Target, a bacterial cupin domain-containing protein: MPTEAYTSKPQGMIPNSRFPLLVHRNAIPGGGTEAVKSRFRKNGWSNNWEYPGVYHYPHFHSTTHECLGCAAGWMEFNLSVGEGGWTKVRVEAGDVIVMPAGVSHEHIIASDDIMMCGGYAGGRDWDNIQESHLTPDLYYRACKSIMSLPIPDKDPATGEILHEWHEAPSSTDGGWNDWRDGLDASN

Starting design, a 90-residue minibinder: MSEFEKLAKSMEDMLNSSTKLTRKEMLALSYYLDELERQLQDLMNAKGDSQGSFLSRIFGKFFSSGKSFNPKTIREMHDAYKELYDELNK

This is the structural model for those sequences.
Amino acid sequence: MPTEAYTSKPQGMIPNSRFPLLVHRNAIPGGGTEAVKSRFRKNGWSNNWEYPGVYHYPHFHSTTHECLGCAAGWMEFNLSVGEGGWTKVRVEAGDVIVMPAGVSHEHIIASDDIMMCGGYAGGRDWDNIQESHLTPDLYYRACKSIMSLPIPDKDPATGEILHEWHEAPSSTDGGWNDWRDGLDASN
Amino acid sequence: MSEFEKLAKSMEDMLNSSTKLTRKEMLALSYYLDELERQLQDLMNAKGDSQGSFLSRIFGKFFSSGKSFNPKTIREMHDAYKELYDELNK
């Protein structure tokens, strides 16, 4: 099972994450909404749904990590990750995205038969944040919420430990920490 | 009439004209539902009401575990969002 990883940094008022976004290719061969949702539930990523995509505008979550499984067809996301700041990623039936809180995502285009399933670590409720709505205070609150989230026990697709997240730079390492030194000054 | 209002009119006409929906019609309606939700987010933000989980709970009522994306759930979620939209625009 090939796995792609995309790192990110804060950009504008998109917090992003110290954890890489992961794409597991063909992790659930053939897809299917019940197979995808059952896999996510089994691995502790519940509060599941099915829908023909994600929202058609850039958004992120601050209250939870998310996973997305393509159950049918294909779609293309624009994700706030990678060296250029934004990367278009296409998923097809059987693929799973592990999306850390703070990563902005947007539905670009999909096949006519698209169906996506979602899940949330620990079955958390999810907020929905658009960068354009953030004030410095709201950004600070979102960043604190993101930083408070534990690493989930299991990967949503494999059921294994999320090694790439445990190996990610700590909040005290360079890069991800540079913008966060000023967060407490806004109090 | 704004672009959103033109879209809303077209999609409401589609919902009112048939109980059967083709796959393409259901996808067009999902795009409209996304835009209606975005409009709700914008209206709530303009009123200083940042209720981060409120709209996700509405989404979950119709598309969460045990429920499927189909014409009935589309209509029900549309009606819930539209009622809130109309209330916020008074």
């Amino acid at each position: 099972m090939p796995t792609e990883a995309y790192t990110s940094k804060p950009q504008g008022m998109i917090p992003n994450s110290r954890f890489p976004l992961l794409v597991h290719r063909n992790a659930i061969p053939g897809g299917g909404t019940e197979a995808v949702k059952s896999r996510f539930r089994k691995n502790g990523w519940s509060n599941n749904w099915e829908y023909p995509g994600v929202y058609h505008y850039p958004h992120f979550h601050s209250t939870t990590h998310e996973c997305l499984g393509c159950a049918a067809g294909w779609m293309e996301f624009n994700l706030s990750v990678g060296e250029g700041g934004w990367t278009k990623v296409r998923v097809e039936a059987g693929d799973v995205i592990v999306m850390p809180a703070g990563v902005s995502h947007e539905h670009i285009i999909a096949s006519d038969d698209i169906m996506m399933c979602g899940g949330y670590a620990g079955g958390r409720d999810w907020d929905n944040i658009q960068e354009s709505h953030l004030t410095p205070d709201l950004y600070y609150r979102a960043c604190k919420s993101i930083m408070s989230l534990p690493i989930p026990d299991k990967d949503p697709a494999t059921g294994e430990i999320l090694h790439e997240w445990h190996e990610a730079p700590s909040s005290t390492d360079g890069g991800w920490n540079d913008w966060r030194d000023g967060l407490d000054a806004s109090n | 009439m704004s672009e959103f209002e033109k879209l809303a009119k077209s999609m409401e006409d589609m919902l009112n004209s048939s109980t059967k929906l083709t796959r393409k019609e259901m996808l067009a309606l999902s795009y409209y539902l996304d835009e209606l939700e975005r409009q709700l987010q914008d209206l709530m933000n303009a009123k200083g009401d940042s209720q981060g989980s409120f709209l996700s709970r509405i989404f979950g009522k119709f598309f969460s575990s045990g429920k499927s994306f189909n014409p009935k759930t589309i209509r029900e979620m549309h009606d819930a969002y539209k009622e809130l939209y109309d209330e916020l625009n008074k």

The site combined an aromatic-rich stretch of the target (W49, Y51, Y55, H56, Y57) with acidic loops around D112 and W126. Binder helix 2 ran from target D112 to H133, while helix 3 and its flanking loops lay against target W49, Y51 and W126. All structures and binding effects here came from computation, not measurement.

Once S64→I and M77→Y were made, the predicted interaction was severely undermined. Binder S64, in a loop, had grazed target N48 and W49, and M77 in helix 4 had grazed target Y51. Both swaps added bulk, but the variant had no reliable pose to show whether crowding mattered.

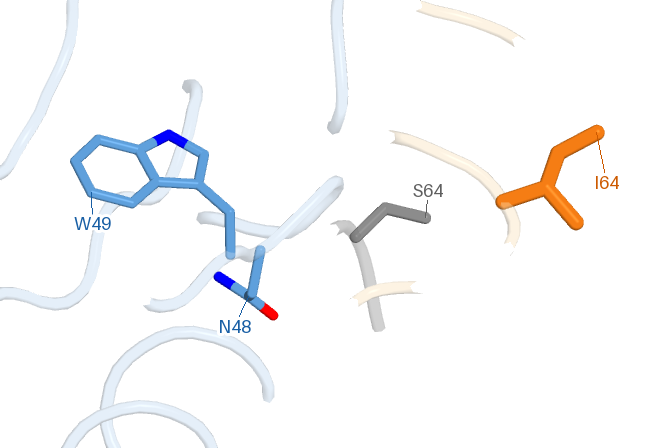
S64→I overlaid on the earlier pose near target N48 and W49, with the old side chain gray, the new one orange and target residues blue. Here and below, any dashes link polar atoms that lie close in one sampled model; the description keeps to bonds found in a majority of the models.

Predicted binding, given L33→Y and S68→V, dropped sharply. Binder L33 in helix 2 and loop residue S68 had only brushed target Y51 and E50, respectively. The variant could not be placed with confidence, and such faint contacts did not explain the loss.

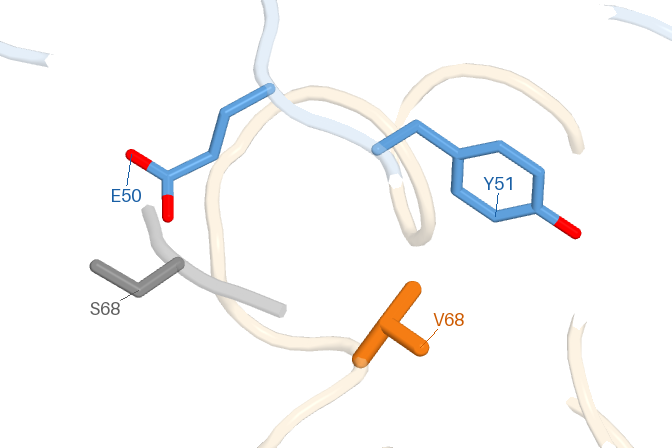
S68→V overlaid on the earlier pose near target E50 and Y51.

E37→D with S64→T was a large predicted loss. In binder helix 2, D37 still packed on target Y55 and hydrogen-bonded to Y57, but lost the bond to N128, plausibly through shorter reach. Binder T64 settled against target N48, while the salt bridge from binder K24 to target D112 disappeared. No single change could be blamed.

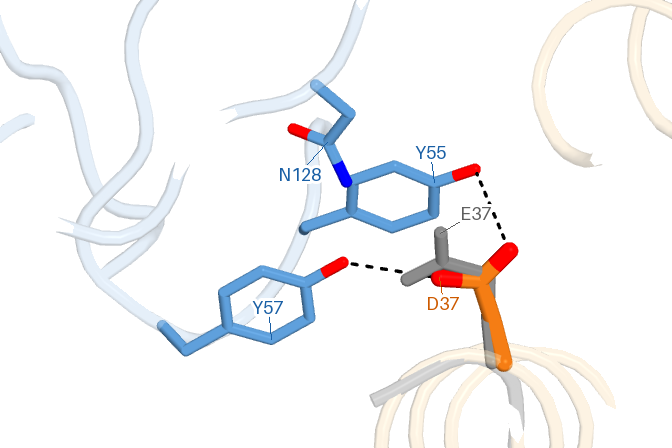
E37→D with target Y55, Y57 and N128.

With D42→P and F59→Y in place, the modelled interaction was greatly weakened, leaving no dependable pose. Binder D42 in helix 2 had hydrogen-bonded to target H133, and F59 in helix 3 had nestled among target W49, Y51 and W126. Proline may have disturbed the helix, or the added hydroxyl may have fitted poorly among the rings.

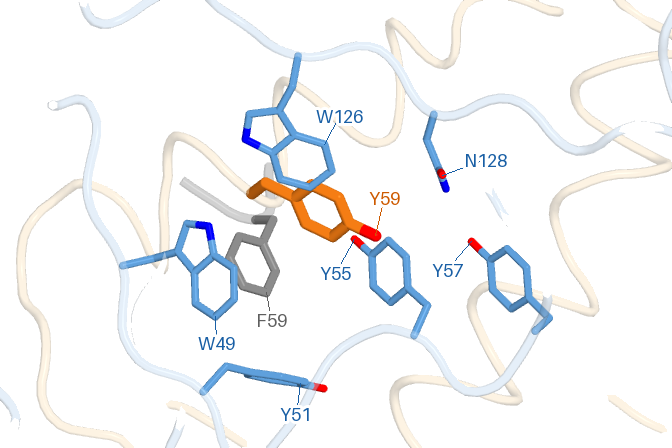
F59→Y overlaid on the earlier pose among target W49, Y51, Y55 and W126.

Expected binding fell steeply with F59→P and S68→A. Binder P59 made no lasting target contact, and nearby S56 lost its hold on target W126. Binder A68 still skimmed target E50, and K61 gained a salt bridge to target D125. Removing the ring and putting proline in helix 3 seemed the likelier cause.

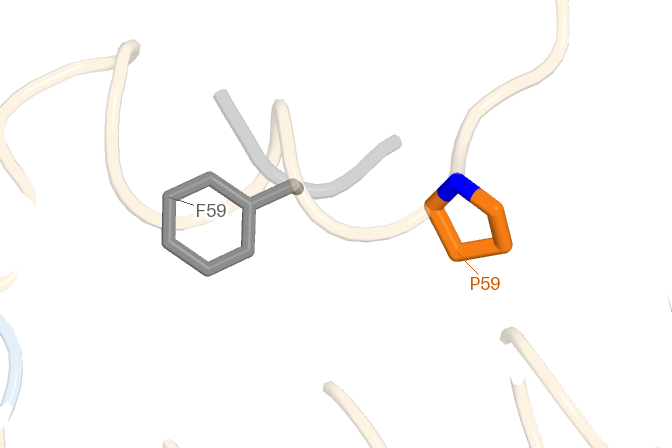
F59→P, with the old binder laid onto the new pose and no target residue close enough to draw.

D34→R with K67→E was a major setback for predicted binding, and gave no trustworthy pose. Binder D34 in helix 2 had packed on target Y55 and hydrogen-bonded to Y51 and to both the side chain and backbone of H56. Arginine, a long donor, could hardly replace that compact acceptor. Binder loop residue K67 had lain loosely near target K37 and E50, so its charge reversal may also have mattered.

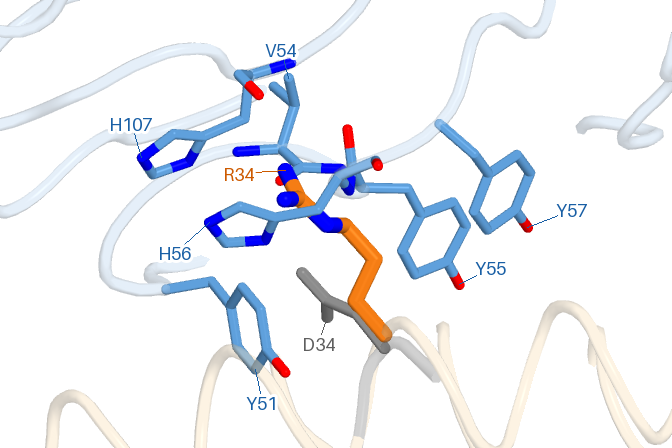
D34→R overlaid on the earlier pose near target Y51, Y55, H56 and Y57.

After L27→Y and R57→I, the computed interaction was weakened. In binder helix 2, Y27 traded leucine's packing on target P52 and D112 for contacts with H107, A110 and I114, including a hydrogen bond to H107. In helix 3, I57 gave up the salt bridge to target D125. Binder R23 also lost its bonds to the target backbone at D112 and I114, so the polar losses may have outweighed the new packing.

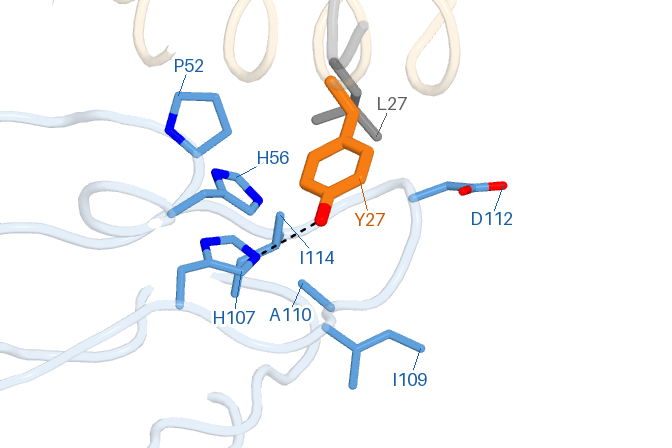
L27→Y with target P52, H107, A110, D112 and I114.

Predicted binding, given S56→V and S68→G, dropped heavily. In binder helix 3, V56 still touched target W126 but had no hydroxyl to bond with its backbone. Binder G68 stayed marginal to target E50, and R23 gained a bond to the target D113 backbone. The missing hydroxyl or a floppier loop could have been responsible.

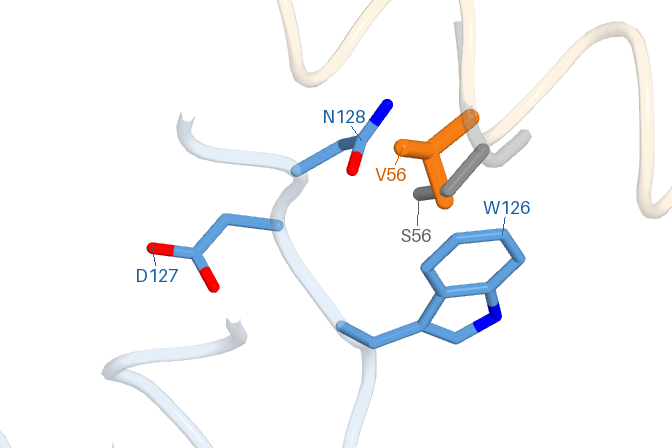
S56→V with target W126, D127 and N128.

L33→I with K67→Q was a large computed loss, with no convincing pose. Binder L33 had only brushed target Y51, and K67 target K37 and E50. Isoleucine suits helices less well and glutamine removed a charge, but the contacts gave no clear explanation.

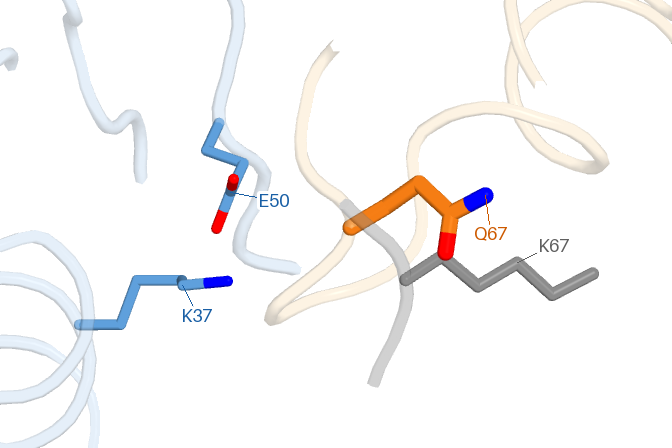
K67→Q overlaid on the earlier pose near target K37 and E50.

Once D34→R and F63→P were made, the predicted interaction was badly undermined and the pose became uncertain. Arginine again displaced the binder carboxylate that bonded to target Y51 and H56. Proline removed a helix 3 ring that had rested on target Y51, so either swap could have sufficed.

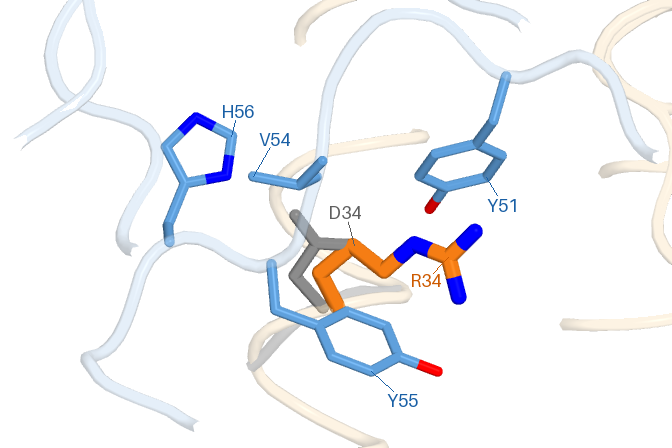
D34→R overlaid on the earlier pose near target Y51, V54, Y55 and H56.

Modelled binding declined sharply with D34→V and M77→I, again without a settled pose. Valine could make none of binder D34's side-chain hydrogen bonds, whereas M77 had scarcely reached target Y51. The repeated losses suggested a need for aspartate at binder position 34, though it was never swapped alone.

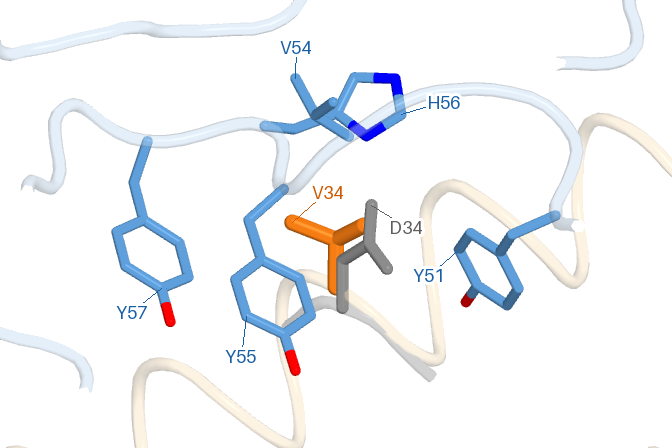
D34→V overlaid on the earlier pose near target Y51, Y55 and H56.

S53→Q with F63→R was a heavy loss for expected binding, and left the binder's placement in doubt. In binder helix 3, S53 had skirted target D125, W126 and D127. Arginine put a flexible charge where F63 had met target Y51, consistent with a preference for a nonpolar ring there.

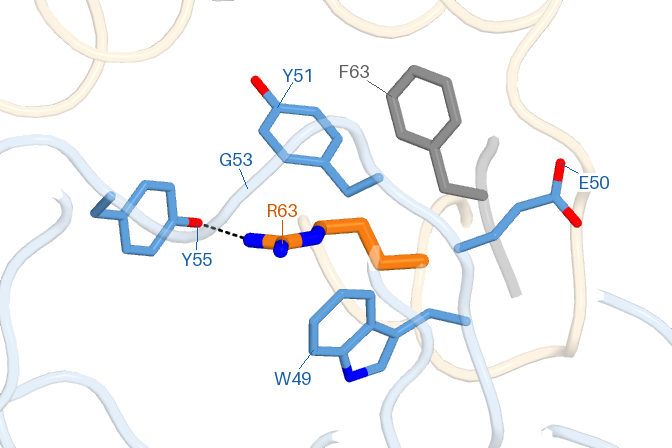
F63→R with target W49, E50, Y51 and Y55.

With K24→H and G52→Y, the predicted interaction was much weaker, and no reliable pose emerged. Binder K24 in helix 2 had formed a salt bridge with target D112, which a mostly neutral histidine would struggle to keep. Binder loop residue G52 had bonded backbone to backbone with target N128, an approach that tyrosine may have obstructed.

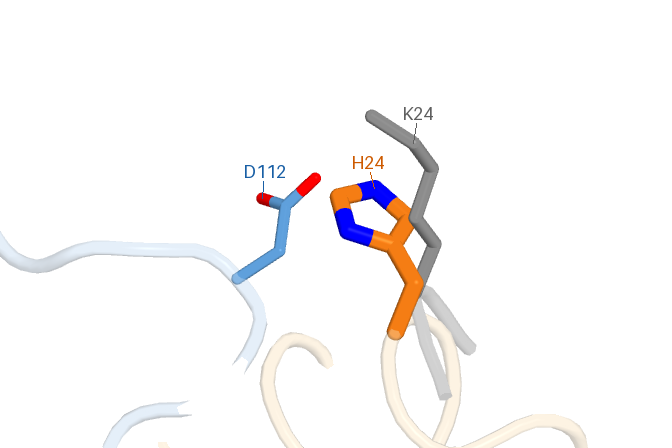
K24→H overlaid on the earlier pose near target D112.

Computed binding, given S30→D and F69→Y, dropped steeply, with no dependable pose. Binder S30 in helix 2 had sat against target Y51 and P52, its backbone bonding to Y51. Binder loop residue F69 had covered those two and target M115. Both swaps added polarity to a largely nonpolar patch, a plausible penalty.

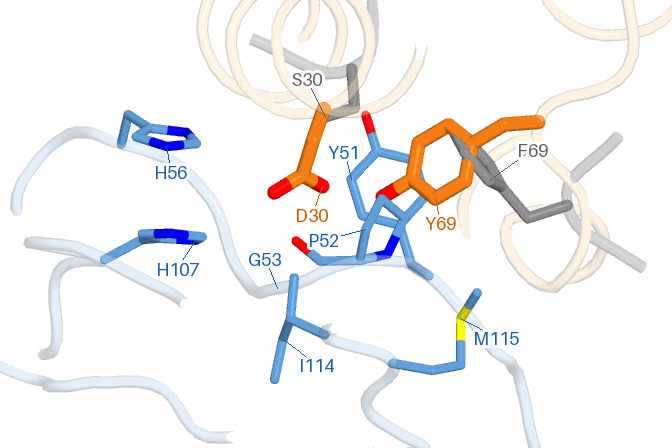
F69→Y and S30→D overlaid on the earlier pose near target Y51, P52 and M115.

E37→V with S50→Y was a predicted gain, and replaced the starting design as the best design so far. Binder loop residue S50 had made no lasting contact, whereas Y50 lay against target I129, L134 and L138, a hydrophobic patch suited to a ring. Binder V37 kept the packing on target Y55 but lost the bonds to Y57 and N128.

Binder Q41 now bonded to target N128, perhaps supplying what the D37 variant had lacked. Binder R57 lost its salt bridge to target D125, so that contact looked dispensable. The new tyrosine packing was an attractive explanation, but neither swap was tested alone.

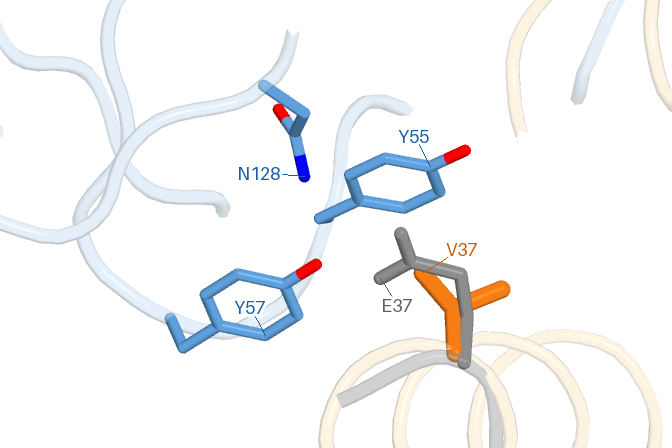
E37→V with target Y55, Y57 and N128.

Once Q51→P and F69→L were added to that design, the modelled interaction was severely undermined and no credible pose remained. Binder loop residue Q51 had hydrogen-bonded to target D127, packed on D127 and I129, and paired backbones with N128. Proline lacks both the side-chain amide and the backbone NH. Leucine, for its part, offered target Y51, P52 and M115 less flat surface than binder F69 had.

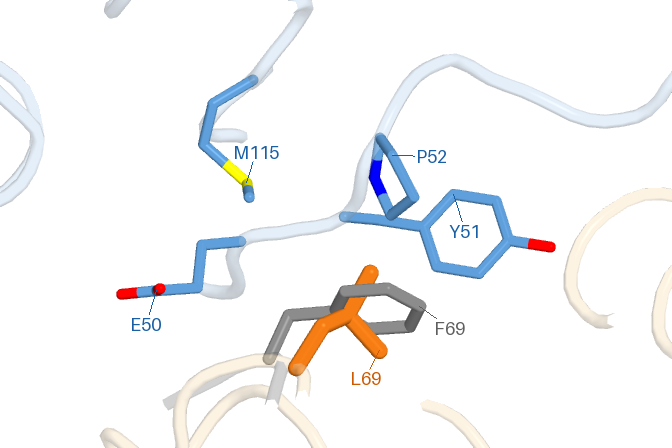
F69→L with target E50, Y51, P52 and M115.

Predicted binding, given L27→K and G60→Q, rose above that of the best design so far, and both swaps were kept. Binder K27 gave up packing on target P52 but formed a salt bridge with D112 and a bond to the A110 backbone. Unlike tyrosine, it complemented the acidic loop.

In binder helix 3, G60 had made no steady contact, while Q60 bonded to target N47 and leaned on W126. Binder F63 and S65 also gained backbone pairings with target E50 and N48, respectively, though F63 left target W49. Either swap, or both, may have produced the gain.

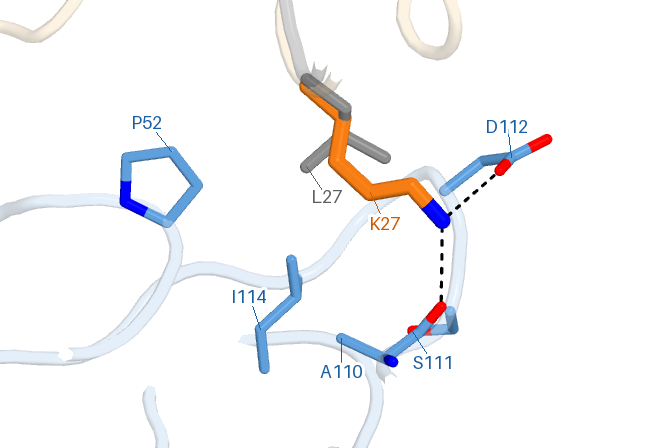
L27→K with target P52, A110 and D112.

The best design overall carried L27→K, E37→V, S50→Y and G60→Q. It had a confidently modelled interface and was predicted to bind far better than the start.

Final design: MSEFEKLAKSMEDMLNSSTKLTRKEMKALSYYLDELVRQLQDLMNAKGDYQGSFLSRIFQKFFSSGKSFNPKTIREMHDAYKELYDELNK

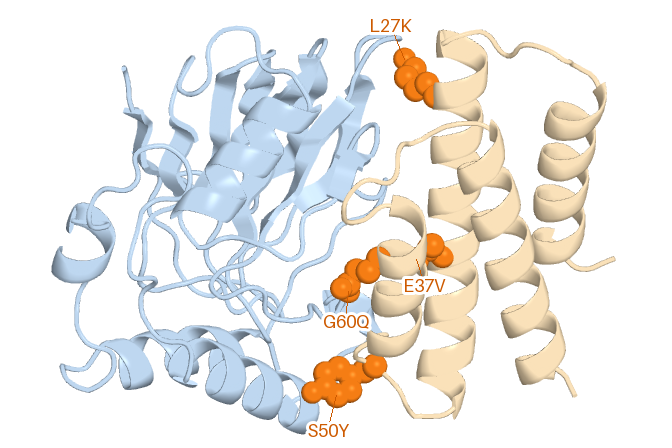
The final complex, with the target pale blue, the binder pale orange and side chains differing from the start as orange spheres.

Because swaps came in pairs, each positional preference remained an inference. The predictions favored phenylalanines at binder 59, 63 and 69 around target Y51, a small serine at 30, and aspartate at 34 bonding to target Y51 and H56. They also favored a binder lysine at 27 facing target D112, an aromatic at 50 over target I129, L134 and L138, and a glutamine at 60 reaching target N47. Valine served at binder 37, with Q41 bonding to target Y57 and N128, while binder Q51 and S56 held the target's W126 loop.

The predictions argued against prolines at contact positions, added charge or hydroxyls around target Y51, bulk at binder G52, and any loss of D34's carboxylate. Even lightly touching positions, such as binder 33 and 67, could not be assumed free to change.